Side-chain changes in a nanobody directed at the CMT3 BAH domain

The target is the BAH domain of DNA (cytosine-5)-methyltransferase CMT3 from Arabidopsis thaliana.

Target sequence: QIYELNDDAYVQSGEGKDPFICKIIEMFEGANGKLYFTARWFYRPSDTVMKEFEILIKKKRVFFSEIQDTNELGLLEKKLNILMIPLNENTKETIPATENCDFFCDMNYFLPYDTFEAIQ

Starting nanobody, numbered sequentially along the chain: ELQLVESGGGLVQAGGSLTVSCAASGRTFSIGLMGWSRQAPGKERELVAGIFPDGLAVYADSVKGRFTISRDNAKNTLYLQMNSLKPEDTAMYYCAAATVIGRTRHSVDYEAYWGQGTQVTVSG

This is the structural model for those sequences.
């Protein structure tokens, strides 16, 4: 499968674990000749302070973070379709139809502060 | 330690309205998610509503359109406005908050805090 910049993707997380979810923001070859990508991570509600209220969170919702790191390209598992939904007063309580996406994202999540901010 | 104290419960007639509140206090006050749960006698506790720091709210289907959760970050106070109350809303209502106690790049550990509850009784 061919990956491109700004693709959303699953990343291997280890045996028996749900894969990590990222946006590919950089792809490059290292000095050792291996191929790498920079991931910017999405978080599931269960991976945040929202775990206690997860059942109230609409299915397929994920949160976008500022956390980035470098990974070997071979860890990419599958392309995803993540629908990015900017929230404003007109869309705050209305989520578009999500049957044609793997996930949707309407909030940034800031890990150091455990705060959420509507994406722009 | 974070402390949560609910108030505002009472007796109300079916169809009526009531607001319960929860005051949060303590040394560590950077609170991510806050919310309400309830437990009626002989029933399991159920989640009612949660609210993000920026004001985005989520609700259980059983209360959508009737209950409104809000928070006043300046007063460190959480509210639940309950309208069109029904006898089946009778329960002890508990305030909750979560704070992070540890994290990795891909997960977070949190500690949940719960108040002692405030009784709401809907008659009629």
């Amino acid at each position: 499968q061919i990956y491109e910049l700004n693709d959303d993707a699953y990343v291997q997380s280890g045996e028996g674990k749900d894969p990590f979810i990222c946006k590919i923001i950089e792809m490059f070859e290292g000095a050792n000749g291996k191929l790498y990508f920079t991931a910017r991570w999405f978080y599931r509600p269960s991976d945040t302070v929202m775990k206690e209220f997860e059942i109230l969170i609409k299915k397929k919702r994920v949160f976008f973070s500022e956390i980035q790191d470098t990974n070997e390209l071979g860890l990419l598992e599958k392309k995803l379709n993540i629908l990015m939904i900017p929230l404003n007063e007109n869309t705050k309580e209305t989520i578009p139809a999500t049957e044609n996406c793997d996930f949707f994202c309407d909030m940034n999540y800031f890990l150091p502060y455990d705060t959420f901010e509507a994406i722009q | 330690e974070l402390q949560l104290v609910e108030s505002g419960g009472g007796l109300v007639q079916a169809g009526g309205s009531l607001t319960v509140s929860c005051a949060a206090s303590g040394r560590t006050f950077s609170i991510g998610l806050m919310g309400w749960s309830r437990q009626a006698p002989g029933k399991e506790r159920e989640l009612v509503a949660g609210i993000f720091p920026d004001g985005l709210a989520v609700y259980a289907d059983s209360v959508k359109g009737r209950f409104t959760i809000s928070r006043d970050n300046a007063k460190n106070t959480l509210y639940l406005q309950m309208n069109s109350l029904k006898p089946e809303d009778t329960a002890m209502y508990y305030c909750a908050a979560a704070t992070v106690i540890g994290r990795t790049r891909h997960s977070v550990d949190y500690e949940a805090y719960w108040g002692q509850g405030t009784q709401v009784t809907v008659s009629g």

All structures and binding effects described here are predicted by computation rather than measured.

The first variant combines L56F with R103K and is predicted to be tolerated. In CDR2, Phe56 keeps the leucine's contact with target Met107 and also reaches Phe116. In CDR3, Lys103 adds a hydrogen bond to the backbone of target Pro112 but lacks the arginine's salt bridge to Asp114. These effects may offset one another. The starting design remains the parent, meaning the best design so far, from which the next variant is made and against which it is judged.

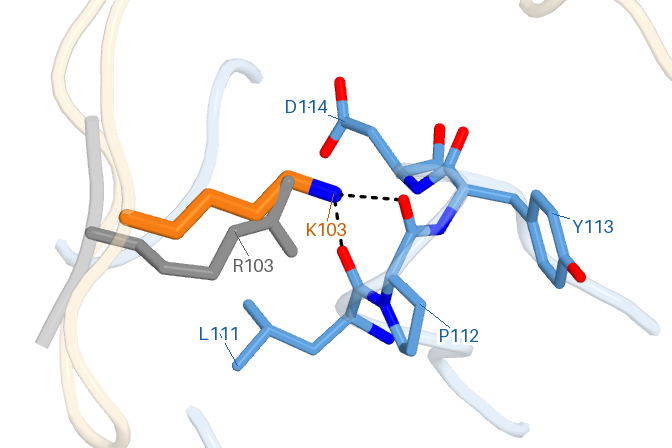
R103K beside target Leu111, Pro112 and Asp114, with the old side chain gray, the new one orange and target residues blue. These views use one predicted model apiece and draw its polar contacts as dashes; the text goes by what most predictions agree on, which may be fewer bonds.

G35I, R103E and H106V together bring neither a predicted gain nor a loss. In the parent, Gly35 of CDR1 grazes target Phe53, Arg103 pairs with target Asp114, and His106 lies against target Phe20 and Trp41. Glutamate would be expected to repel that aspartate, but the variant cannot be placed reliably, so its contacts offer no explanation. The parent stands.

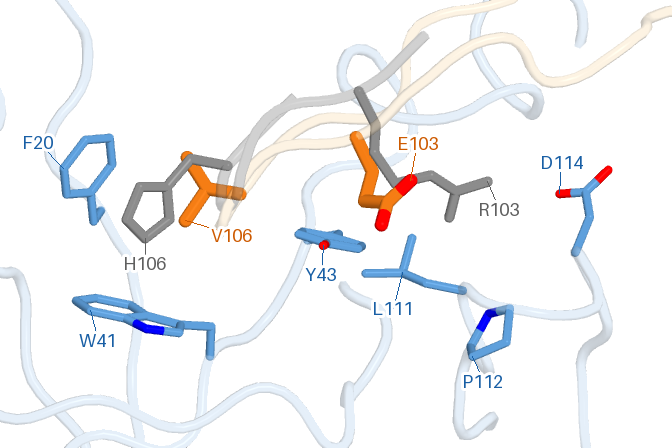
H106V and R103E with target Phe20, Trp41, Leu111 and Asp114.

The CDR2 changes F52W and V58N are predicted to be tolerated, and are not kept. The parent's Phe52 rests on target Met50 and Phe116, and its Val58 on target Leu56. How a larger ring and a polar amide would fit this nonpolar surface is unclear, because the modelled pose is uncertain.

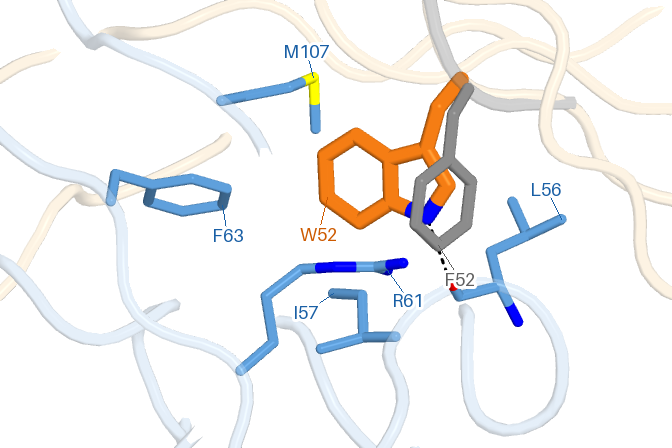
F52W near target Ile57, Phe63 and Met107, with the old binder laid onto the new pose.

With Y59M, R105W and Y110N, predicted binding is essentially unchanged, as is the choice of parent. Binder Tyr59 is peripheral, whereas Arg105 forms a salt bridge with target Asp69, and Tyr110 covers target Val49, Lys51 and Glu52, hydrogen bonding to the last. No dependable pose shows what replaces these interactions.

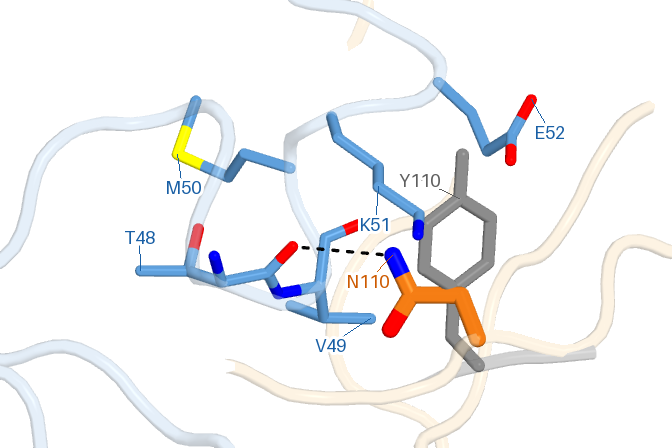
Y110N alongside target residues Thr48 to Glu52.

H106L with A112H is predicted to be damaging and is set aside. In the parent's CDR3, His106 meets the rings of target Phe20 and Trp41, and Ala112 sits against target Glu52. Losing a flat ring or crowding the alanine's site could each be costly, but the variant's placement is too doubtful to tell.

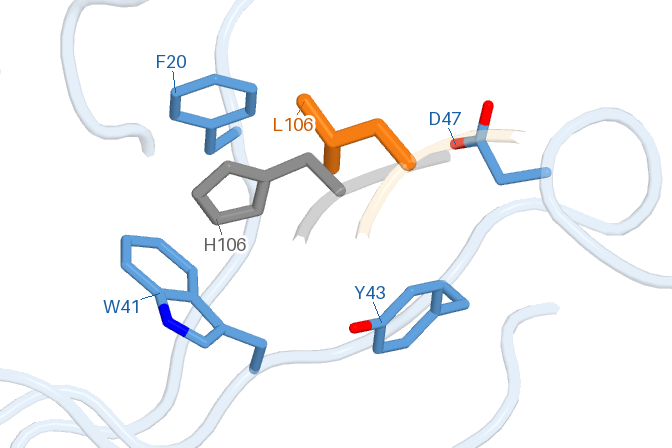
H106L with target Phe20, Trp41, Tyr43 and Asp47.

V58L and V108P make a poorer predicted binder, so the parent is retained. Its Val58 touches target Leu56, while its Val108 contacts target Thr48 and shares a main-chain hydrogen bond with Asp47. Proline restricts the backbone and has no amide hydrogen to donate, but without a reliable pose the loss cannot be traced to either change.

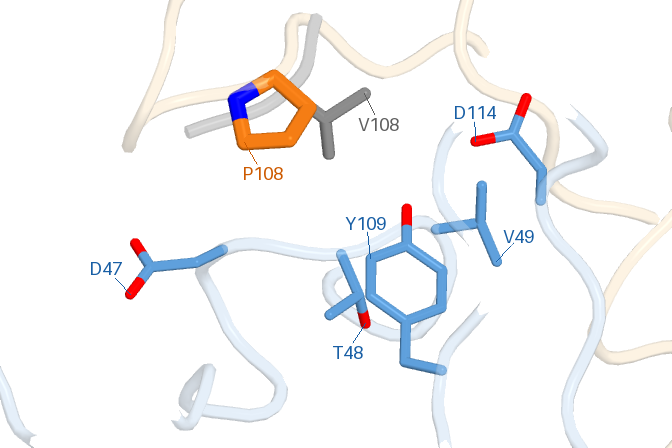
V108P near target Asp47, Thr48 and Val49.

Pairing D54N with L56F gives a large predicted gain. Binder Asp54 only skirts target Phe116 and Glu117, whereas Asn54 lies against Phe116 and hydrogen bonds to its backbone. Binder Phe56 extends the leucine's contact with target Met107 to Arg61 and Leu87. A neutral amide plausibly suits the neighbourhood of a glutamate better than an acid does. The earlier neutral result with L56F points toward Asn54, although neither change is tested alone. This variant becomes the parent.

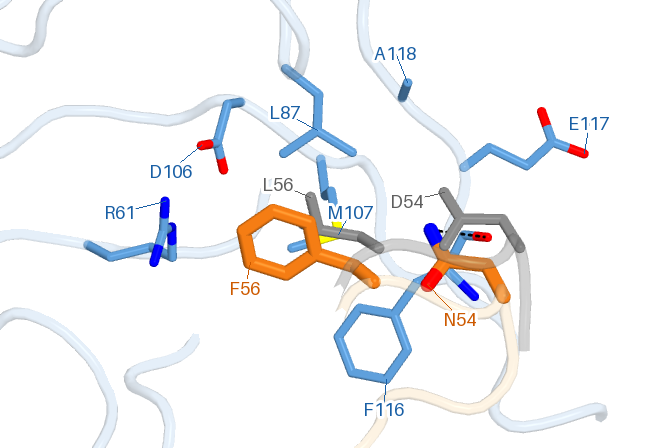
L56F and D54N among target Arg61, Leu87, Met107, Phe116 and Glu117.

A98V with R103K produces a large predicted loss and is not kept. In CDR3, Ala98 scarcely reaches target Val49, while Val98 meets target Glu52. Binder Lys103 keeps the salt bridge to target Asp114 and adds hydrogen bonds to the backbone of Leu111 and Pro112. These local contacts do not explain the loss, but binder Leu33 lets go of target Val49 and Met50, suggesting disturbed packing nearby.

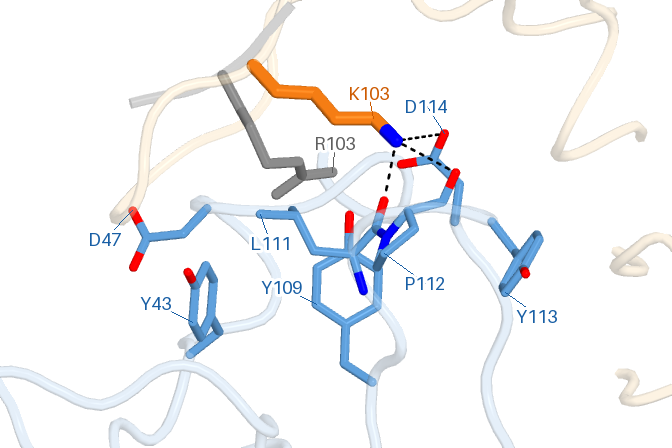
R103K with target Leu111, Pro112, Tyr113 and Asp114.

P53T and A98V are predicted to be damaging, and the parent stays. Binder Val98 now contacts target Val49 and Glu52, but Thr53 in CDR2 gives up most of the proline's contact with target Phe116. Binder Leu33 again loses target Val49, and binder Phe52 loses target Ile57 and Phe63. The valine's added contact may come at the expense of other packing.

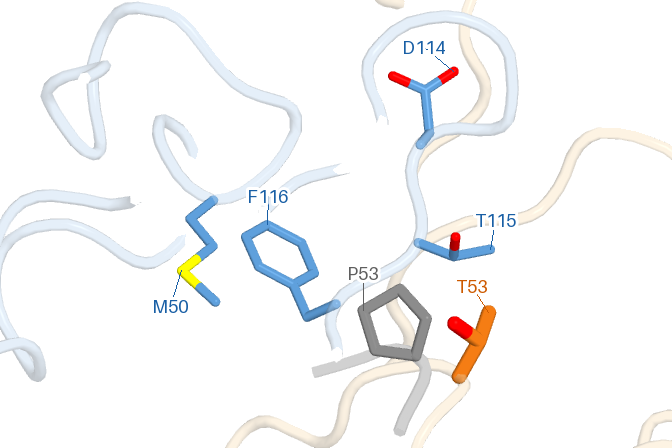
P53T beside target Met50, Asp114, Thr115 and Phe116.

The combination of L33A, A98V and R103K is predicted to be advantageous. In CDR1, Ala33 touches target Val49, Met50 and Phe53, just as leucine does. Binder Val98 now engages target Val49, Glu52 and Phe53, while Lys103 holds target Asp114 and the backbone of Leu111 and Pro112. Only L33A separates this variant from the strongly damaging A98V and R103K pair, so it accounts for the reversal in this background, perhaps by making room for the valine. All three changes pass into the new parent.

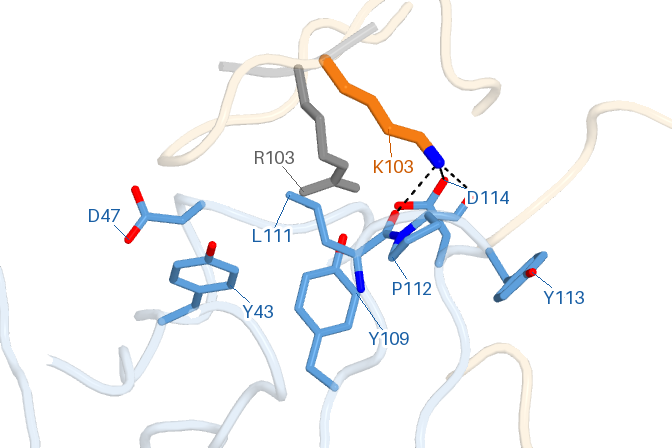
R103K in this variant, with target Tyr109, Leu111, Pro112 and Asp114.

M34V with V58L yields a poorer predicted binder, which is discarded. Binder residue 34 stays at the margin of target Phe53, and Leu58 meets the same target residues as valine, Leu56 and Ile57. Meanwhile binder Phe56 trades target Arg61 and Met107 for Glu89. The longer leucine may displace this ring, although an indirect effect of Val34 is also possible.

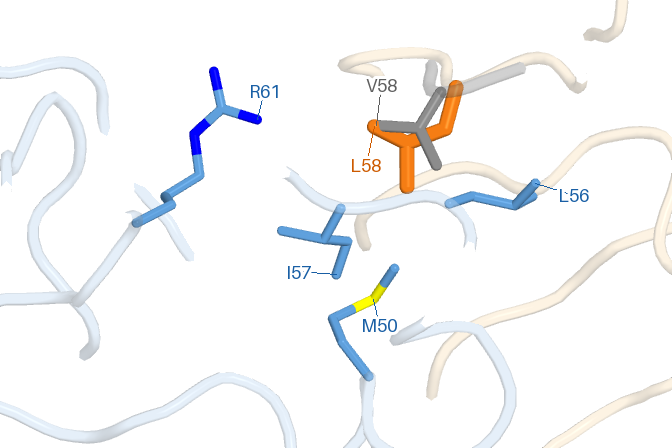
V58L with target Met50, Leu56, Ile57 and Arg61.

F52A, P53T and F56Y are predicted to be tolerated. Binder Phe52 spans target Met50, Ile57, Phe63, Met107 and Phe116, of which Ala52 retains only Phe116, and Thr53 loses the proline's packing against target Val49 and Phe116. Binder Tyr56, however, keeps target Met107 while leaving Arg61, Leu87 and Lys92 for Phe63 and Phe116. One ring thus appears to cover part of the surface vacated by the other. The parent is unchanged.

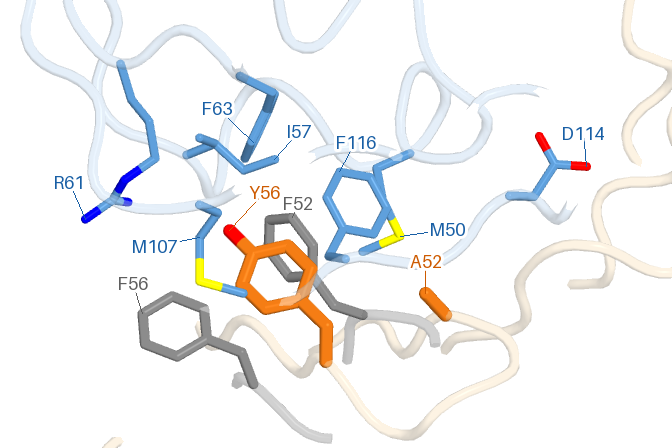
F56Y and F52A against target Met50, Phe63, Met107 and Phe116.

F56Q and V58F are predicted to be strongly damaging, and neither is carried forward. Binder Gln56 hydrogen bonds to target Arg61 and keeps Lys92 and Met107, but loses Leu87. Binder Phe58 adds target Met50 and Phe53 to the valine's contacts, while binder Ala33 and Pro53 both lose target Val49. Removing the ring at 56, adding bulk at 58, or both may unsettle the fit.

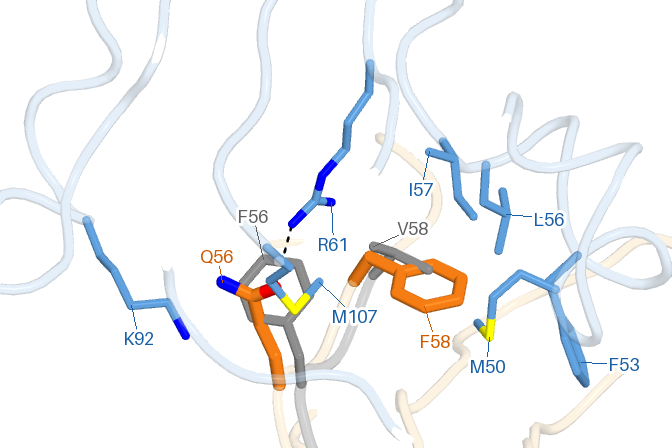
F56Q and V58F with target Met50, Phe53, Arg61, Lys92 and Met107.

From I51V and P53M comes a large predicted loss, leaving the parent in place. Either side chain at binder position 51 only brushes target Met50. Binder Met53 lacks the proline's contacts with target Val49 and Phe116 and hardly reaches Asp114, and binder Phe52 loses target Ile57. A long, flexible side chain may fit poorly where compact proline sits, though the two changes are not separated.

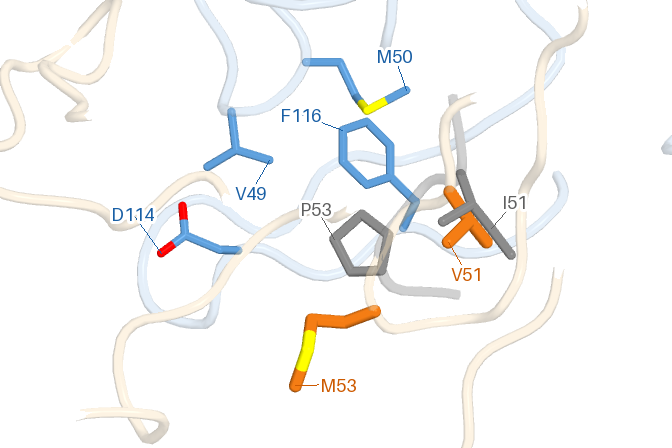
P53M and I51V near target Val49, Met50, Asp114 and Phe116.

G32R with F52A makes a better predicted binder. Gly32 in CDR1 has no stable contact, whereas Arg32 lies on target Val49, hydrogen bonds to the backbone of Tyr113 and forms a salt bridge with Asp114. Binder Ala52 again keeps only target Phe116, while Phe56 picks up target Phe63. A second positive charge at the aspartate is a plausible source of the gain, but is not tested alone. Both changes enter the parent.

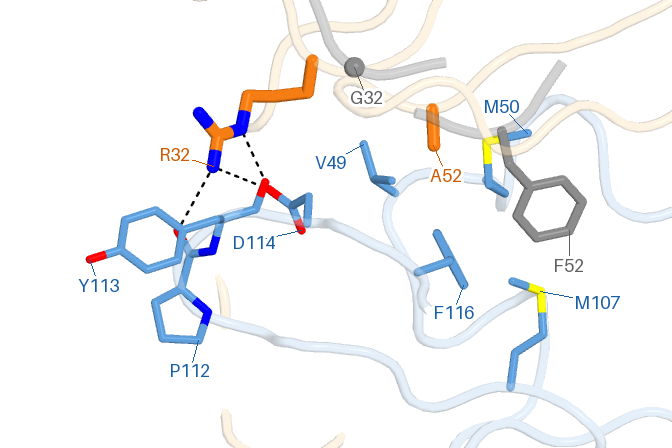
F52A and G32R with target Val49, Met50, Tyr113, Asp114 and Phe116.

A52F and V108P are predicted to be tolerated, without displacing the parent. The restored Phe52 regains target Met50, Ile57, Phe63 and Met107, and binder Phe56 withdraws from Phe63, consistent with the two rings sharing one surface. Binder Pro108 touches target Asp47 as well as Thr48. This parent's Val108 already lacks the main-chain hydrogen bond of the starting design, so proline may have less to disrupt here.

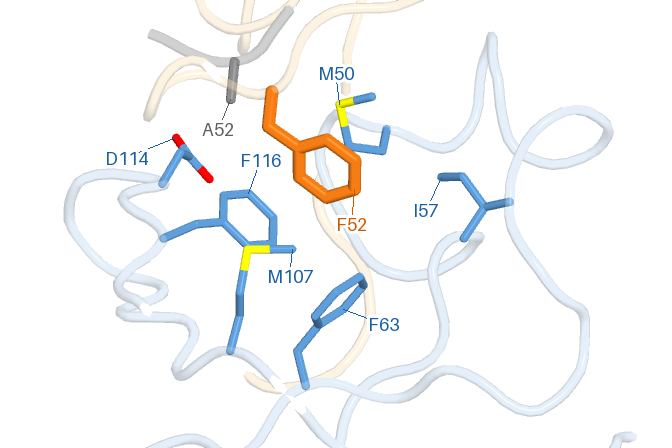
A52F among target Met50, Ile57, Phe63, Met107 and Phe116.

A33R, G50M and K103Y give a much poorer predicted binder and are dropped. Binder Arg33 exchanges the alanine's contact with target Val49 for Phe53, Phe116 and a salt bridge to Asp114. Methionine at binder position 50 presses on target Met50, Phe53 and Ile55, where glycine makes little contact. Binder Tyr103 touches target Leu111 and Pro112 but loses the lysine's hydrogen bond and salt bridge. The pose shifts, and binder Arg32 also loses its pairing with target Asp114, suggesting that the added bulk pushes the nanobody out of position.

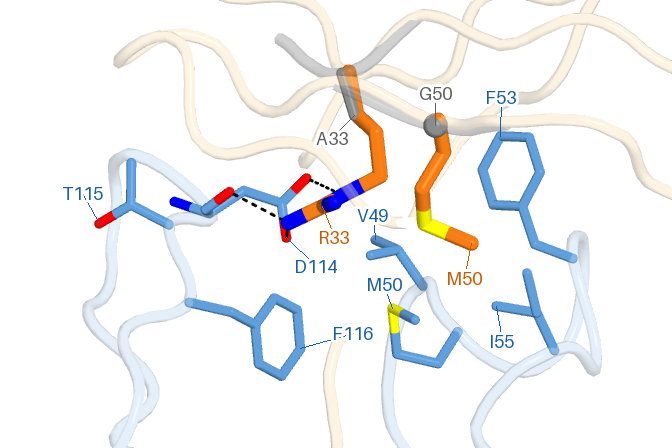
A33R and G50M near target Val49, Phe53, Ile55 and Asp114, with the old binder laid onto the new pose.

P53T with Y110T brings no appreciable predicted gain or loss, and the parent is kept. Binder Thr53 loosens the proline's contact with target Asp114. Binder Thr110 no longer packs against target Glu52 but still hydrogen bonds to it and touches Lys51, which may be why the ring can be spared.

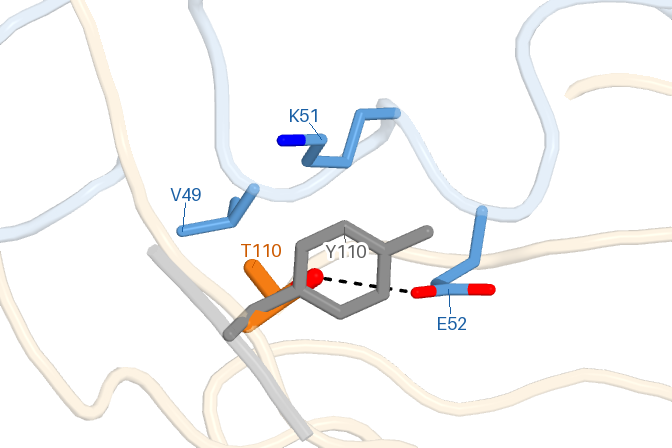
Y110T beside target Val49, Lys51 and Glu52.

The best design of the series carries G32R, L33A, F52A, D54N, L56F, A98V and R103K. It is a far better predicted binder than the start, and its interface is modelled with confidence.

Final nanobody sequence: ELQLVESGGGLVQAGGSLTVSCAASGRTFSIRAMGWSRQAPGKERELVAGIAPNGFAVYADSVKGRFTISRDNAKNTLYLQMNSLKPEDTAMYYCAAVTVIGKTRHSVDYEAYWGQGTQVTVSG

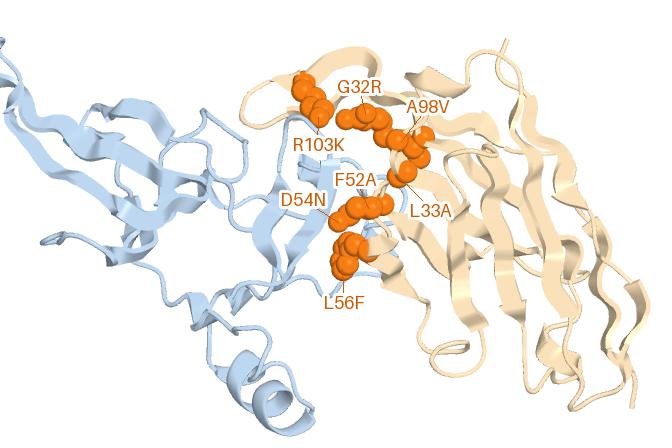
The whole final complex, with the target pale blue, the binder pale orange and side chains that differ from the start as orange spheres.

The predictions favor a binder that covers the target's nonpolar surface and meets its acidic residues with positive charge. Binder Arg32 and Lys103 converge on target Asp114 and the adjacent backbone, while binder Arg105 pairs with target Asp69. In CDR2, the favored arrangement has a neutral amide at 54 bonding to the backbone of target Phe116, and an aromatic ring at 56 over target Arg61, Phe63, Met107 and Phe116. With that ring present, binder position 52 accepts alanine or phenylalanine. Binder Leu47 against target Phe53, Ile55 and Leu56, His106 against target Phe20 and Trp41, and a hydroxyl-bearing residue at 110 near target Glu52 extend the interface, though their individual contributions are not established.

Around target Val49 to Ile57, the predictions favor compact binder side chains: valine at 98 only alongside alanine at 33, valine at 58 and glycine at 50. Proline is the safest choice at binder position 53, with threonine tolerated in some combinations. Variants that enlarge binder positions 33, 50 or 58, put methionine at 53 or remove the ring at 56 all show predicted losses. Each of these changes comes with others, so they are patterns to avoid rather than proven individual faults.